On this bacterial nucleotidyltransferase domain-containing protein, the binder covers one face of a helix, the strand beside it, and a neighboring stretch of helix and loop that carries a tryptophan. The surface mixes nonpolar side chains with acidic and basic ones. The binder is a helical miniprotein of 81 residues.

Target sequence: MLKPEVIQEAVRRIVAAAQSPSRVILFGSYARGEAREDSDLDLMVIEDEVADIGEEMIRLQDAIGWLGVDVDVLVYSEAEYEKRKSWCSTPVFWAMREGKVLYEHPL

Starting binder sequence: SPEEEAARHERIKPLIAEEARAVILANYDELIAASPALRKDLVSEHKNQLFHPALKAHGQRDVKGFNEVFDKVAEEILGNQ

Predicted starting complex, target first:
Amino acid sequence: MLKPEVIQEAVRRIVAAAQSPSRVILFGSYARGEAREDSDLDLMVIEDEVADIGEEMIRLQDAIGWLGVDVDVLVYSEAEYEKRKSWCSTPVFWAMREGKVLYEHPL
Amino acid sequence: SPEEEAARHERIKPLIAEEARAVILANYDELIAASPALRKDLVSEHKNQLFHPALKAHGQRDVKGFNEVFDKVAEEILGNQ
């Protein structure tokens, strides 16, 4: 449905714009192989530190722009991601269980 | 423009307050049962999740204004538990 090149470009724009990118994780219907024509592309961006989650969401959403698909970006710091992993029915919980890592910062 | 964003915020403000109320009330039992530290973290998570549709569906780009509205609603409902 959505071409891999579009997903790769979204990740490239996110990594270029994020202040301290650690990982980018595909989740939601695209990760489950259940996406439809009107499905959003759900991406979770994990950063080493995030001063303001809302401002970072805006920055990354703006950096992605329009790629022919609506891209939804959620942002967490590493510390917040670790806390949320055990919280059932959260985006982090679902990303951990069914997500696909599209980018990981080298050690 | 700053004037356009402020006007948008004023138009969206009642909707944000209603959605915040709905989220807090839907999770009230869990929030009240949580320790103060866990409650703060849970409220923060609900706030971050609500900001996403506020930005995407309603064009809410005033993060400070959004946080102020949400935090006020949470305080009104939860108090100093």

The binder's second helix supplies most of the contacts, with help from the following loop and the start of the third helix. All structures and outcomes here are predicted computationally, not measured by experiment. Each mutant carries one swap and is compared with the baseline, the best design up to that point.

The first mutant, Arg61Ser, alters a binder loop residue that lies against target Ile58 and forms a salt bridge with Asp62. The calculation strongly disfavors it and finds no reliable placement for the binder. Serine is probably too short to cover Ile58, and it has no charge to offer Asp62.

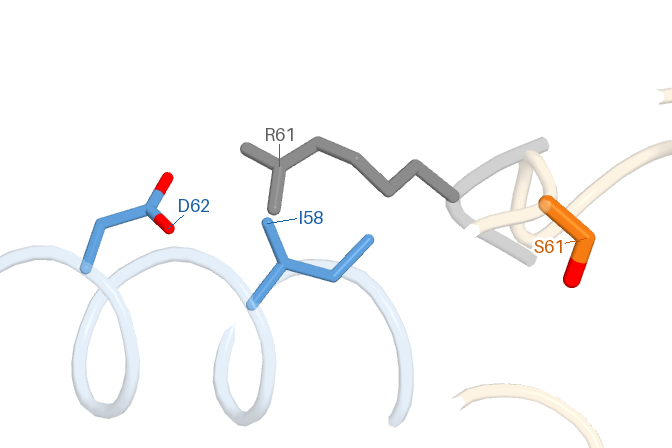
Arg61Ser laid onto the baseline pose, with the old side chain gray, the new one orange, and target Ile58 and Asp62 blue. The close-ups each come from a single predicted structure, whose polar contacts are dashed; the text counts only contacts that most of the models share.

Lys56Ser replaces a second-helix lysine that touches target Gln61, hydrogen-bonds to the Val71 backbone and pairs with Asp72. Predicted affinity decreases sharply, and the docking is again uncertain. The likely cause is the loss of both reach and positive charge beside the acidic strand.

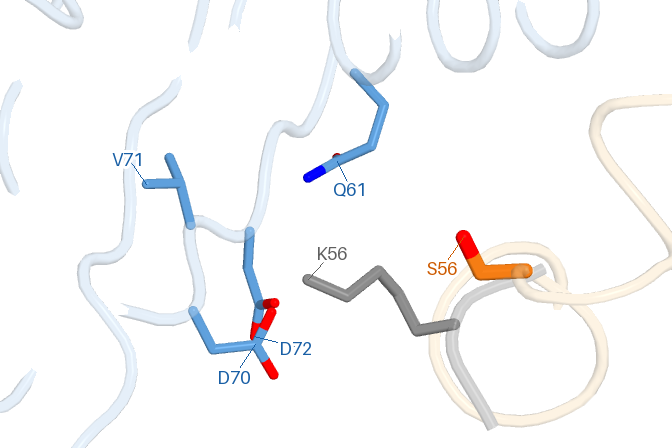
Lys56Ser laid onto the baseline pose, with target Gln61, Asp70, Val71 and Asp72.

On the same helix, Asn48Leu changes a residue whose only partner is target Ile53. Predicted affinity is essentially unchanged, so asparagine stays. Leucine reaches target Met57 and Tyr76 as well as Ile53, and binder His52 now meets Met57, but the added contacts bring no evident benefit.

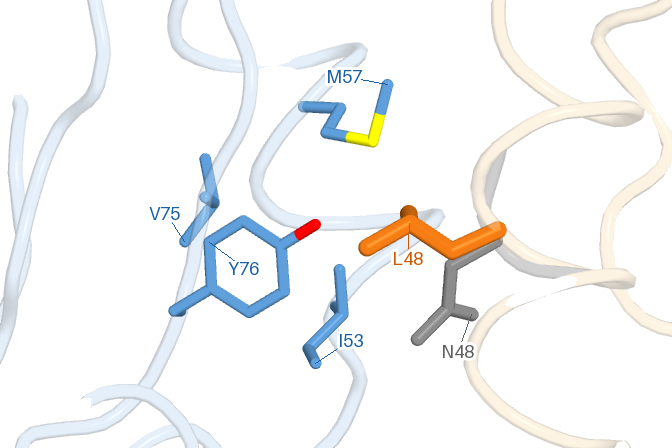
Asn48Leu with target Ile53, Met57, Val75 and Tyr76.

Binder Asp41, earlier in the second helix, forms a salt bridge with target Lys83 and rests against Trp87. The swap Asp41Thr is computed to be unfavorable. No dependable arrangement emerges, and the missing negative charge is a plausible reason.

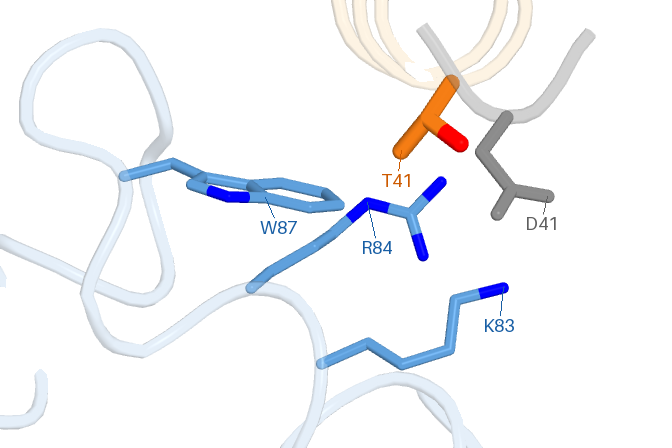
Asp41Thr with target Lys83, Arg84 and Trp87.

Asp41Ser puts a smaller side chain in place of that same partner of target Lys83 and Trp87. Predicted affinity decreases. Serine still touches Trp87 and gains a backbone hydrogen bond with target Arg84, but the salt bridge is gone. Both neutral replacements thus suggest that the charge matters.

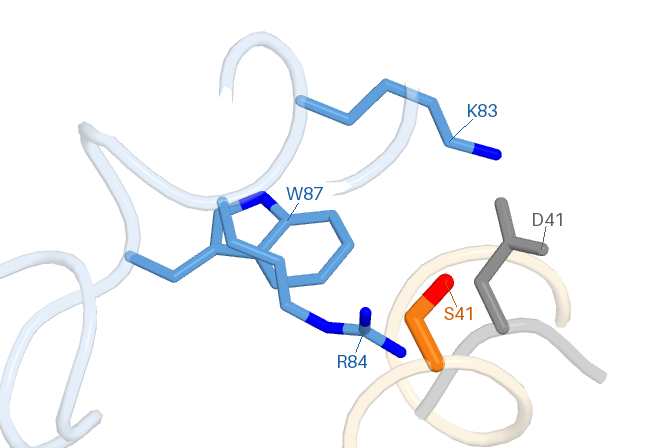
Asp41Ser with target Lys83, Arg84 and Trp87.

His52Trp enlarges a second-helix residue that sits against target Asp72 and Leu74. This mutant is favored by the calculation and becomes the baseline. Tryptophan spans Met57, Leu60 and Gln61 on the target helix and Asp72 and Val73 on the strand, and it hydrogen-bonds to the Val71 backbone. Binder Lys56 gives up its own bond to Val71 and its contact with Gln61. Bridging helix and strand with one ring system appears to outweigh those losses.

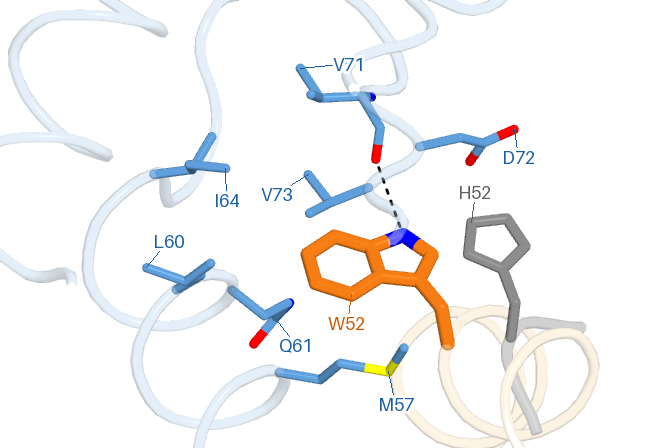
His52Trp with target Met57, Leu60, Gln61, Val71, Asp72 and Val73.

Glu45Gln turns an acid on the second helix into an amide. The glutamate lies against target Tyr76 and Arg84, making a hydrogen bond with the first and a salt bridge with the second. The swap is computed to be highly unfavorable, leaving no well-defined complex. Because the two side chains are nearly the same size, the result points to the carboxylate itself.

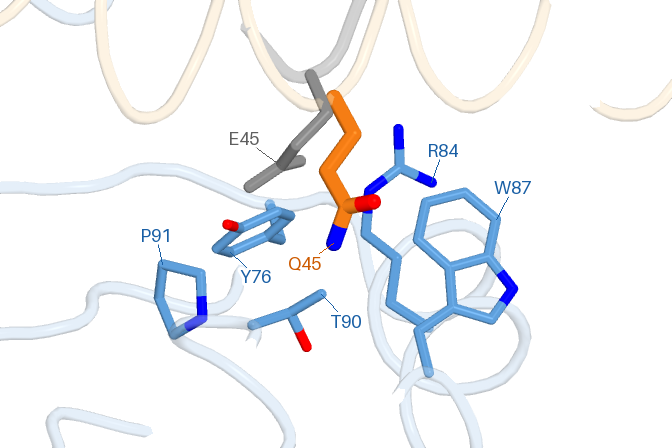
Glu45Gln laid onto the baseline pose, with target Tyr76, Arg84, Trp87 and Pro91.

At the start of the third helix, Val63Glu replaces a valine that nestles against target Gly54 and Glu55. Predicted affinity decreases steeply, and the binder cannot be placed with confidence. A longer, acidic side chain would probably crowd this close approach and repel Glu55.

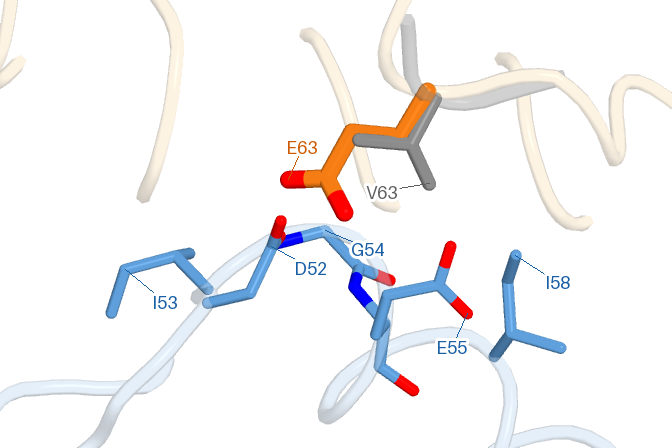
Val63Glu laid onto the baseline pose, with target Asp52, Gly54, Glu55 and Ile58.

Trp52Gln exchanges the tryptophan lying between the target's helix and strand for a flexible amide. The calculation rates the two about equally, and tryptophan is retained. Glutamine contacts only target Asp72, with a hydrogen bond, while binder Lys56 recovers its contact with Gln61 and its bond to the Val71 backbone. This polar network may compensate for the lost ring.

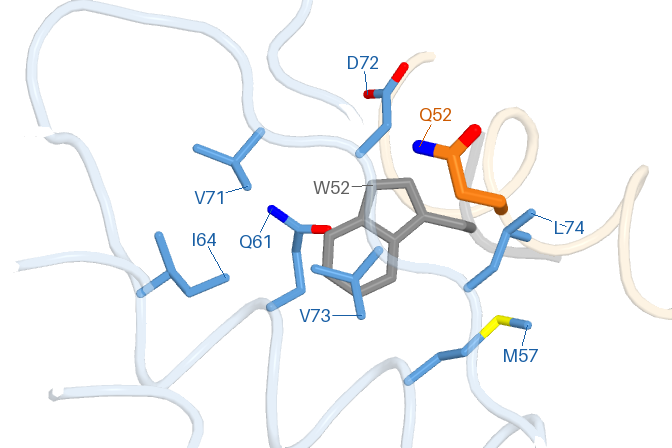
Trp52Gln with target Met57, Gln61, Val71, Asp72 and Leu74.

Asn48Trp returns to the binder asparagine that touches target Ile53. Predicted affinity increases, and the baseline now carries both Trp48 and Trp52. The new ring covers target Ile53, Gly54 and Met57. Glycine has no side chain, so it probably leaves a shallow stretch of helix on which a broad, flat ring can lie.

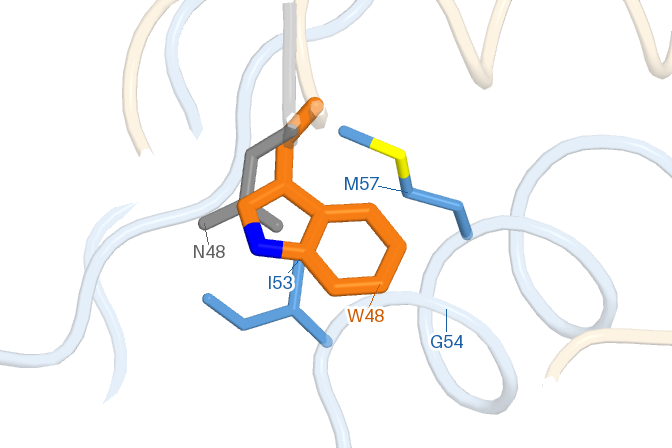
Asn48Trp with target Ile53, Gly54 and Met57.

Leu38Glu changes a second-helix leucine that leans on target Trp87. It is strongly disfavored by the calculation. Glutamate only grazes Trp87, and distant contacts shift: binder Phe51 leaves target Gly54, and binder Trp52 trades Leu60 for Ile58 and moves its backbone bond from Val71 to Val73. Binder Lys56 also gains a salt bridge with target Asp40. Losing the nonpolar cover on Trp87 seems to unsettle the whole helix's seating.

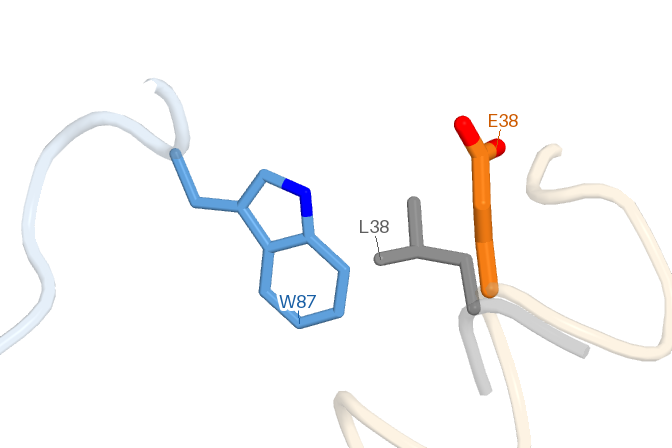
Leu38Glu with target Trp87.

Ala6Arg falls on the binder's first helix, where alanine has no lasting contact with the target. Predicted affinity holds about level, and the swap is not kept. Arginine finds no regular partner either, which probably explains the indifference.

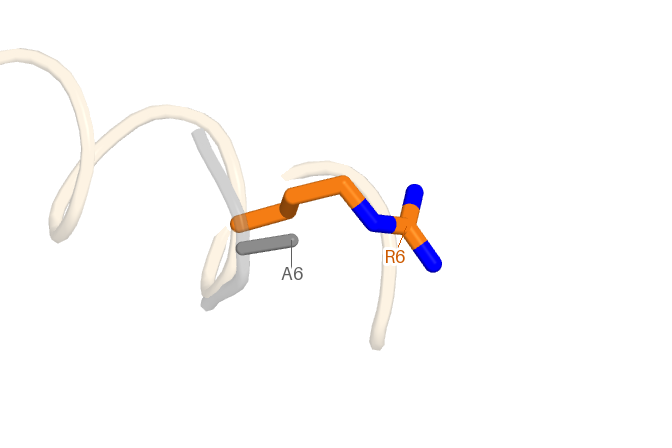
Ala6Arg, with no target residue near enough to draw.

Phe70His alters a third-helix residue that also lies off the interface. The mutant is computed to be unfavorable. Histidine makes no consistent target contact, so the interface offers no explanation, although phenylalanine may help hold the binder's own helices together.

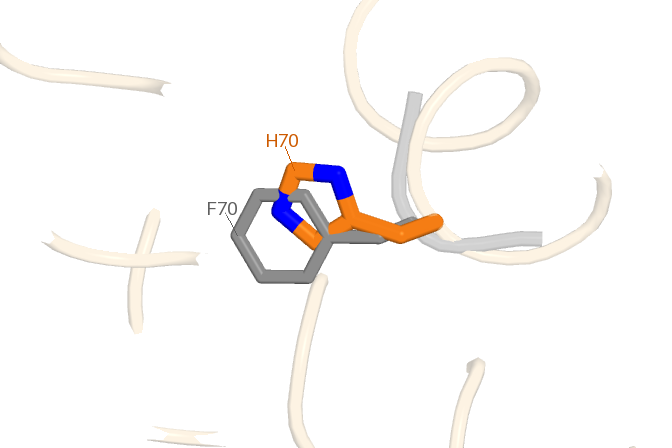
Phe70His, with no target residue within drawing range.

Trp52Tyr puts a different aromatic ring where tryptophan touches target Met57, Leu60, Gln61, Asp72 and Val73 and bonds to the Val71 backbone. Predicted affinity decreases greatly, and no trustworthy bound structure results. Since glutamine is tolerated and histidine allows a defined complex, smaller size alone is an unlikely cause. Tyrosine may hold its hydroxyl rigidly in a direction the site cannot accommodate.

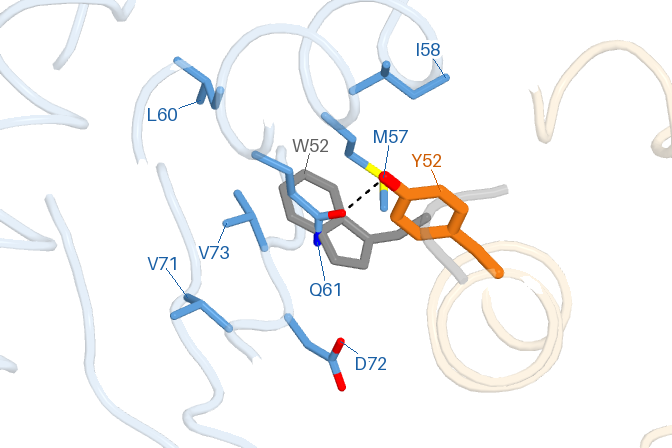
Trp52Tyr with target Met57, Leu60, Gln61, Val71, Asp72 and Val73.

With Glu45Val, the binder's partner for target Tyr76 and Arg84 becomes short and nonpolar. The calculation heavily disfavors the swap and leaves the docking unresolved. Valine can make neither the hydrogen bond nor the salt bridge, which, together with the glutamine result, suggests that an acid is needed.

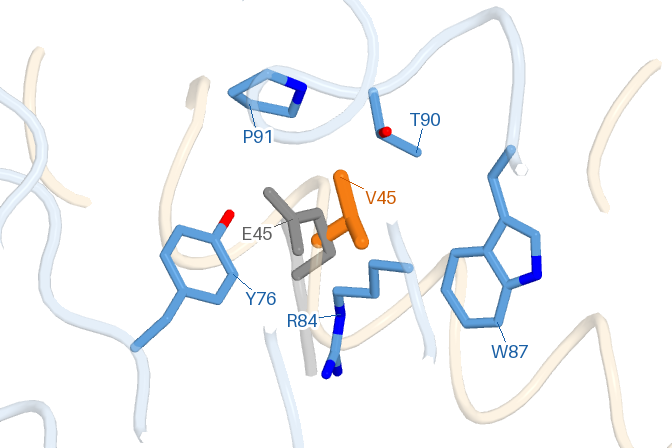
Glu45Val with target Tyr76, Arg84, Trp87 and Pro91.

Trp48Tyr replaces the ring covering target Ile53, Gly54 and Met57. It is computed to be very unfavorable. Tyrosine keeps Ile53 and Met57, reaches Tyr76 and hydrogen-bonds to the Val75 backbone, but it leaves Gly54. Meanwhile, binder Glu45 loses its packing against Tyr76, and binder Trp52 gains target Leu74 while losing Leu60 and Gln61. Leucine at position 48 also misses Gly54 and reaches Tyr76, at no cost relative to asparagine, so the disturbed neighbors may account for much of the penalty.

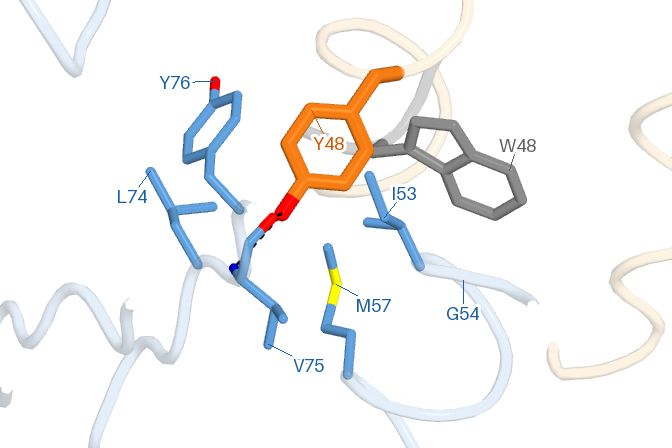
Trp48Tyr with target Ile53, Gly54, Met57, Leu74, Val75 and Tyr76.

Pro53Arg changes a proline within the second helix that has no persistent target contact. Predicted affinity increases, and the swap joins the two tryptophans in the baseline. Arginine has no steady partner on the target either, but binder Asp41 gains packing and a salt bridge with target Arg84, and binder Glu45 now touches Pro91. Proline interrupts a helix's backbone hydrogen bonds, so its removal may let this helix settle more closely.

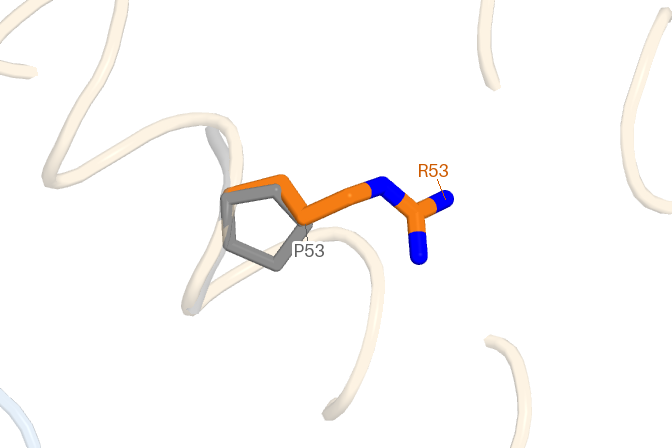
Pro53Arg, with no target residue close enough to show.

His58Tyr sits near the end of the second helix, where histidine makes no sustained contact with the target. The mutant is strongly disfavored by the calculation, and its position on the target is uncertain. The contacts do not explain this, though the larger ring might disturb the turn that presents binder Arg61.

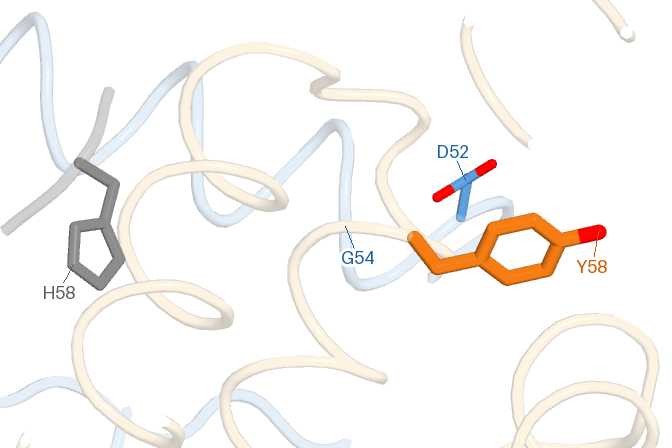
His58Tyr laid onto the baseline pose, with target Asp52 and Gly54.

The best design overall combines Asn48Trp, His52Trp and Pro53Arg. The calculation favors it over the starting binder by a wide margin and models its interface with confidence.

Final binder sequence: SPEEEAARHERIKPLIAEEARAVILANYDELIAASPALRKDLVSEHKWQLFWRALKAHGQRDVKGFNEVFDKVAEEILGNQ

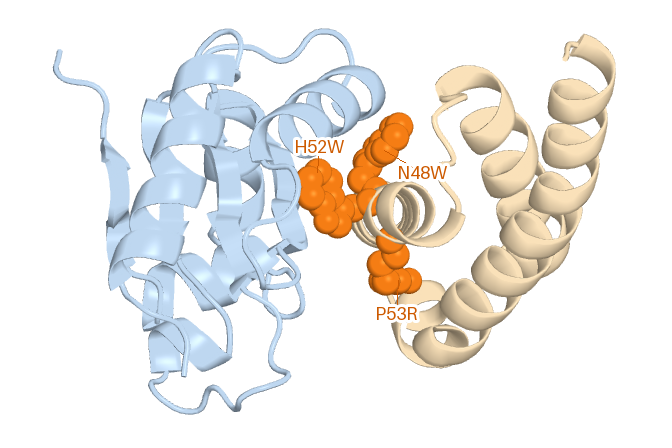
The final complex, with the target pale blue, the binder pale orange, and the side chains changed by Asn48Trp, His52Trp and Pro53Arg as orange spheres.

Against this target, the predictions favor a nonpolar center flanked by matched charges. At the center, binder Trp48 covers target Ile53, Gly54 and Met57, while binder Trp52 joins helix to strand, with glutamine a comparable alternative at position 52. Binder Phe51 and Leu55 add contacts around target Ile58, although neither is tested by a swap. On one flank, the acids Asp41 and Glu45 face target Lys83, Arg84 and Tyr76, and nonpolar Leu38 covers target Trp87. On the other, the long basic side chains of Lys56 and Arg61 reach target Asp72 and Asp62, and compact Val63 fits against target Gly54 and Glu55.

Away from the interface, the predictions prefer arginine to proline at binder position 53, and they favor keeping His58 and Phe70 over the replacements tried. The changes they disfavor at the interface are neutralizing any of the four salt-bridging residues, placing glutamate at position 38 or 63, and treating tyrosine as a substitute for either tryptophan.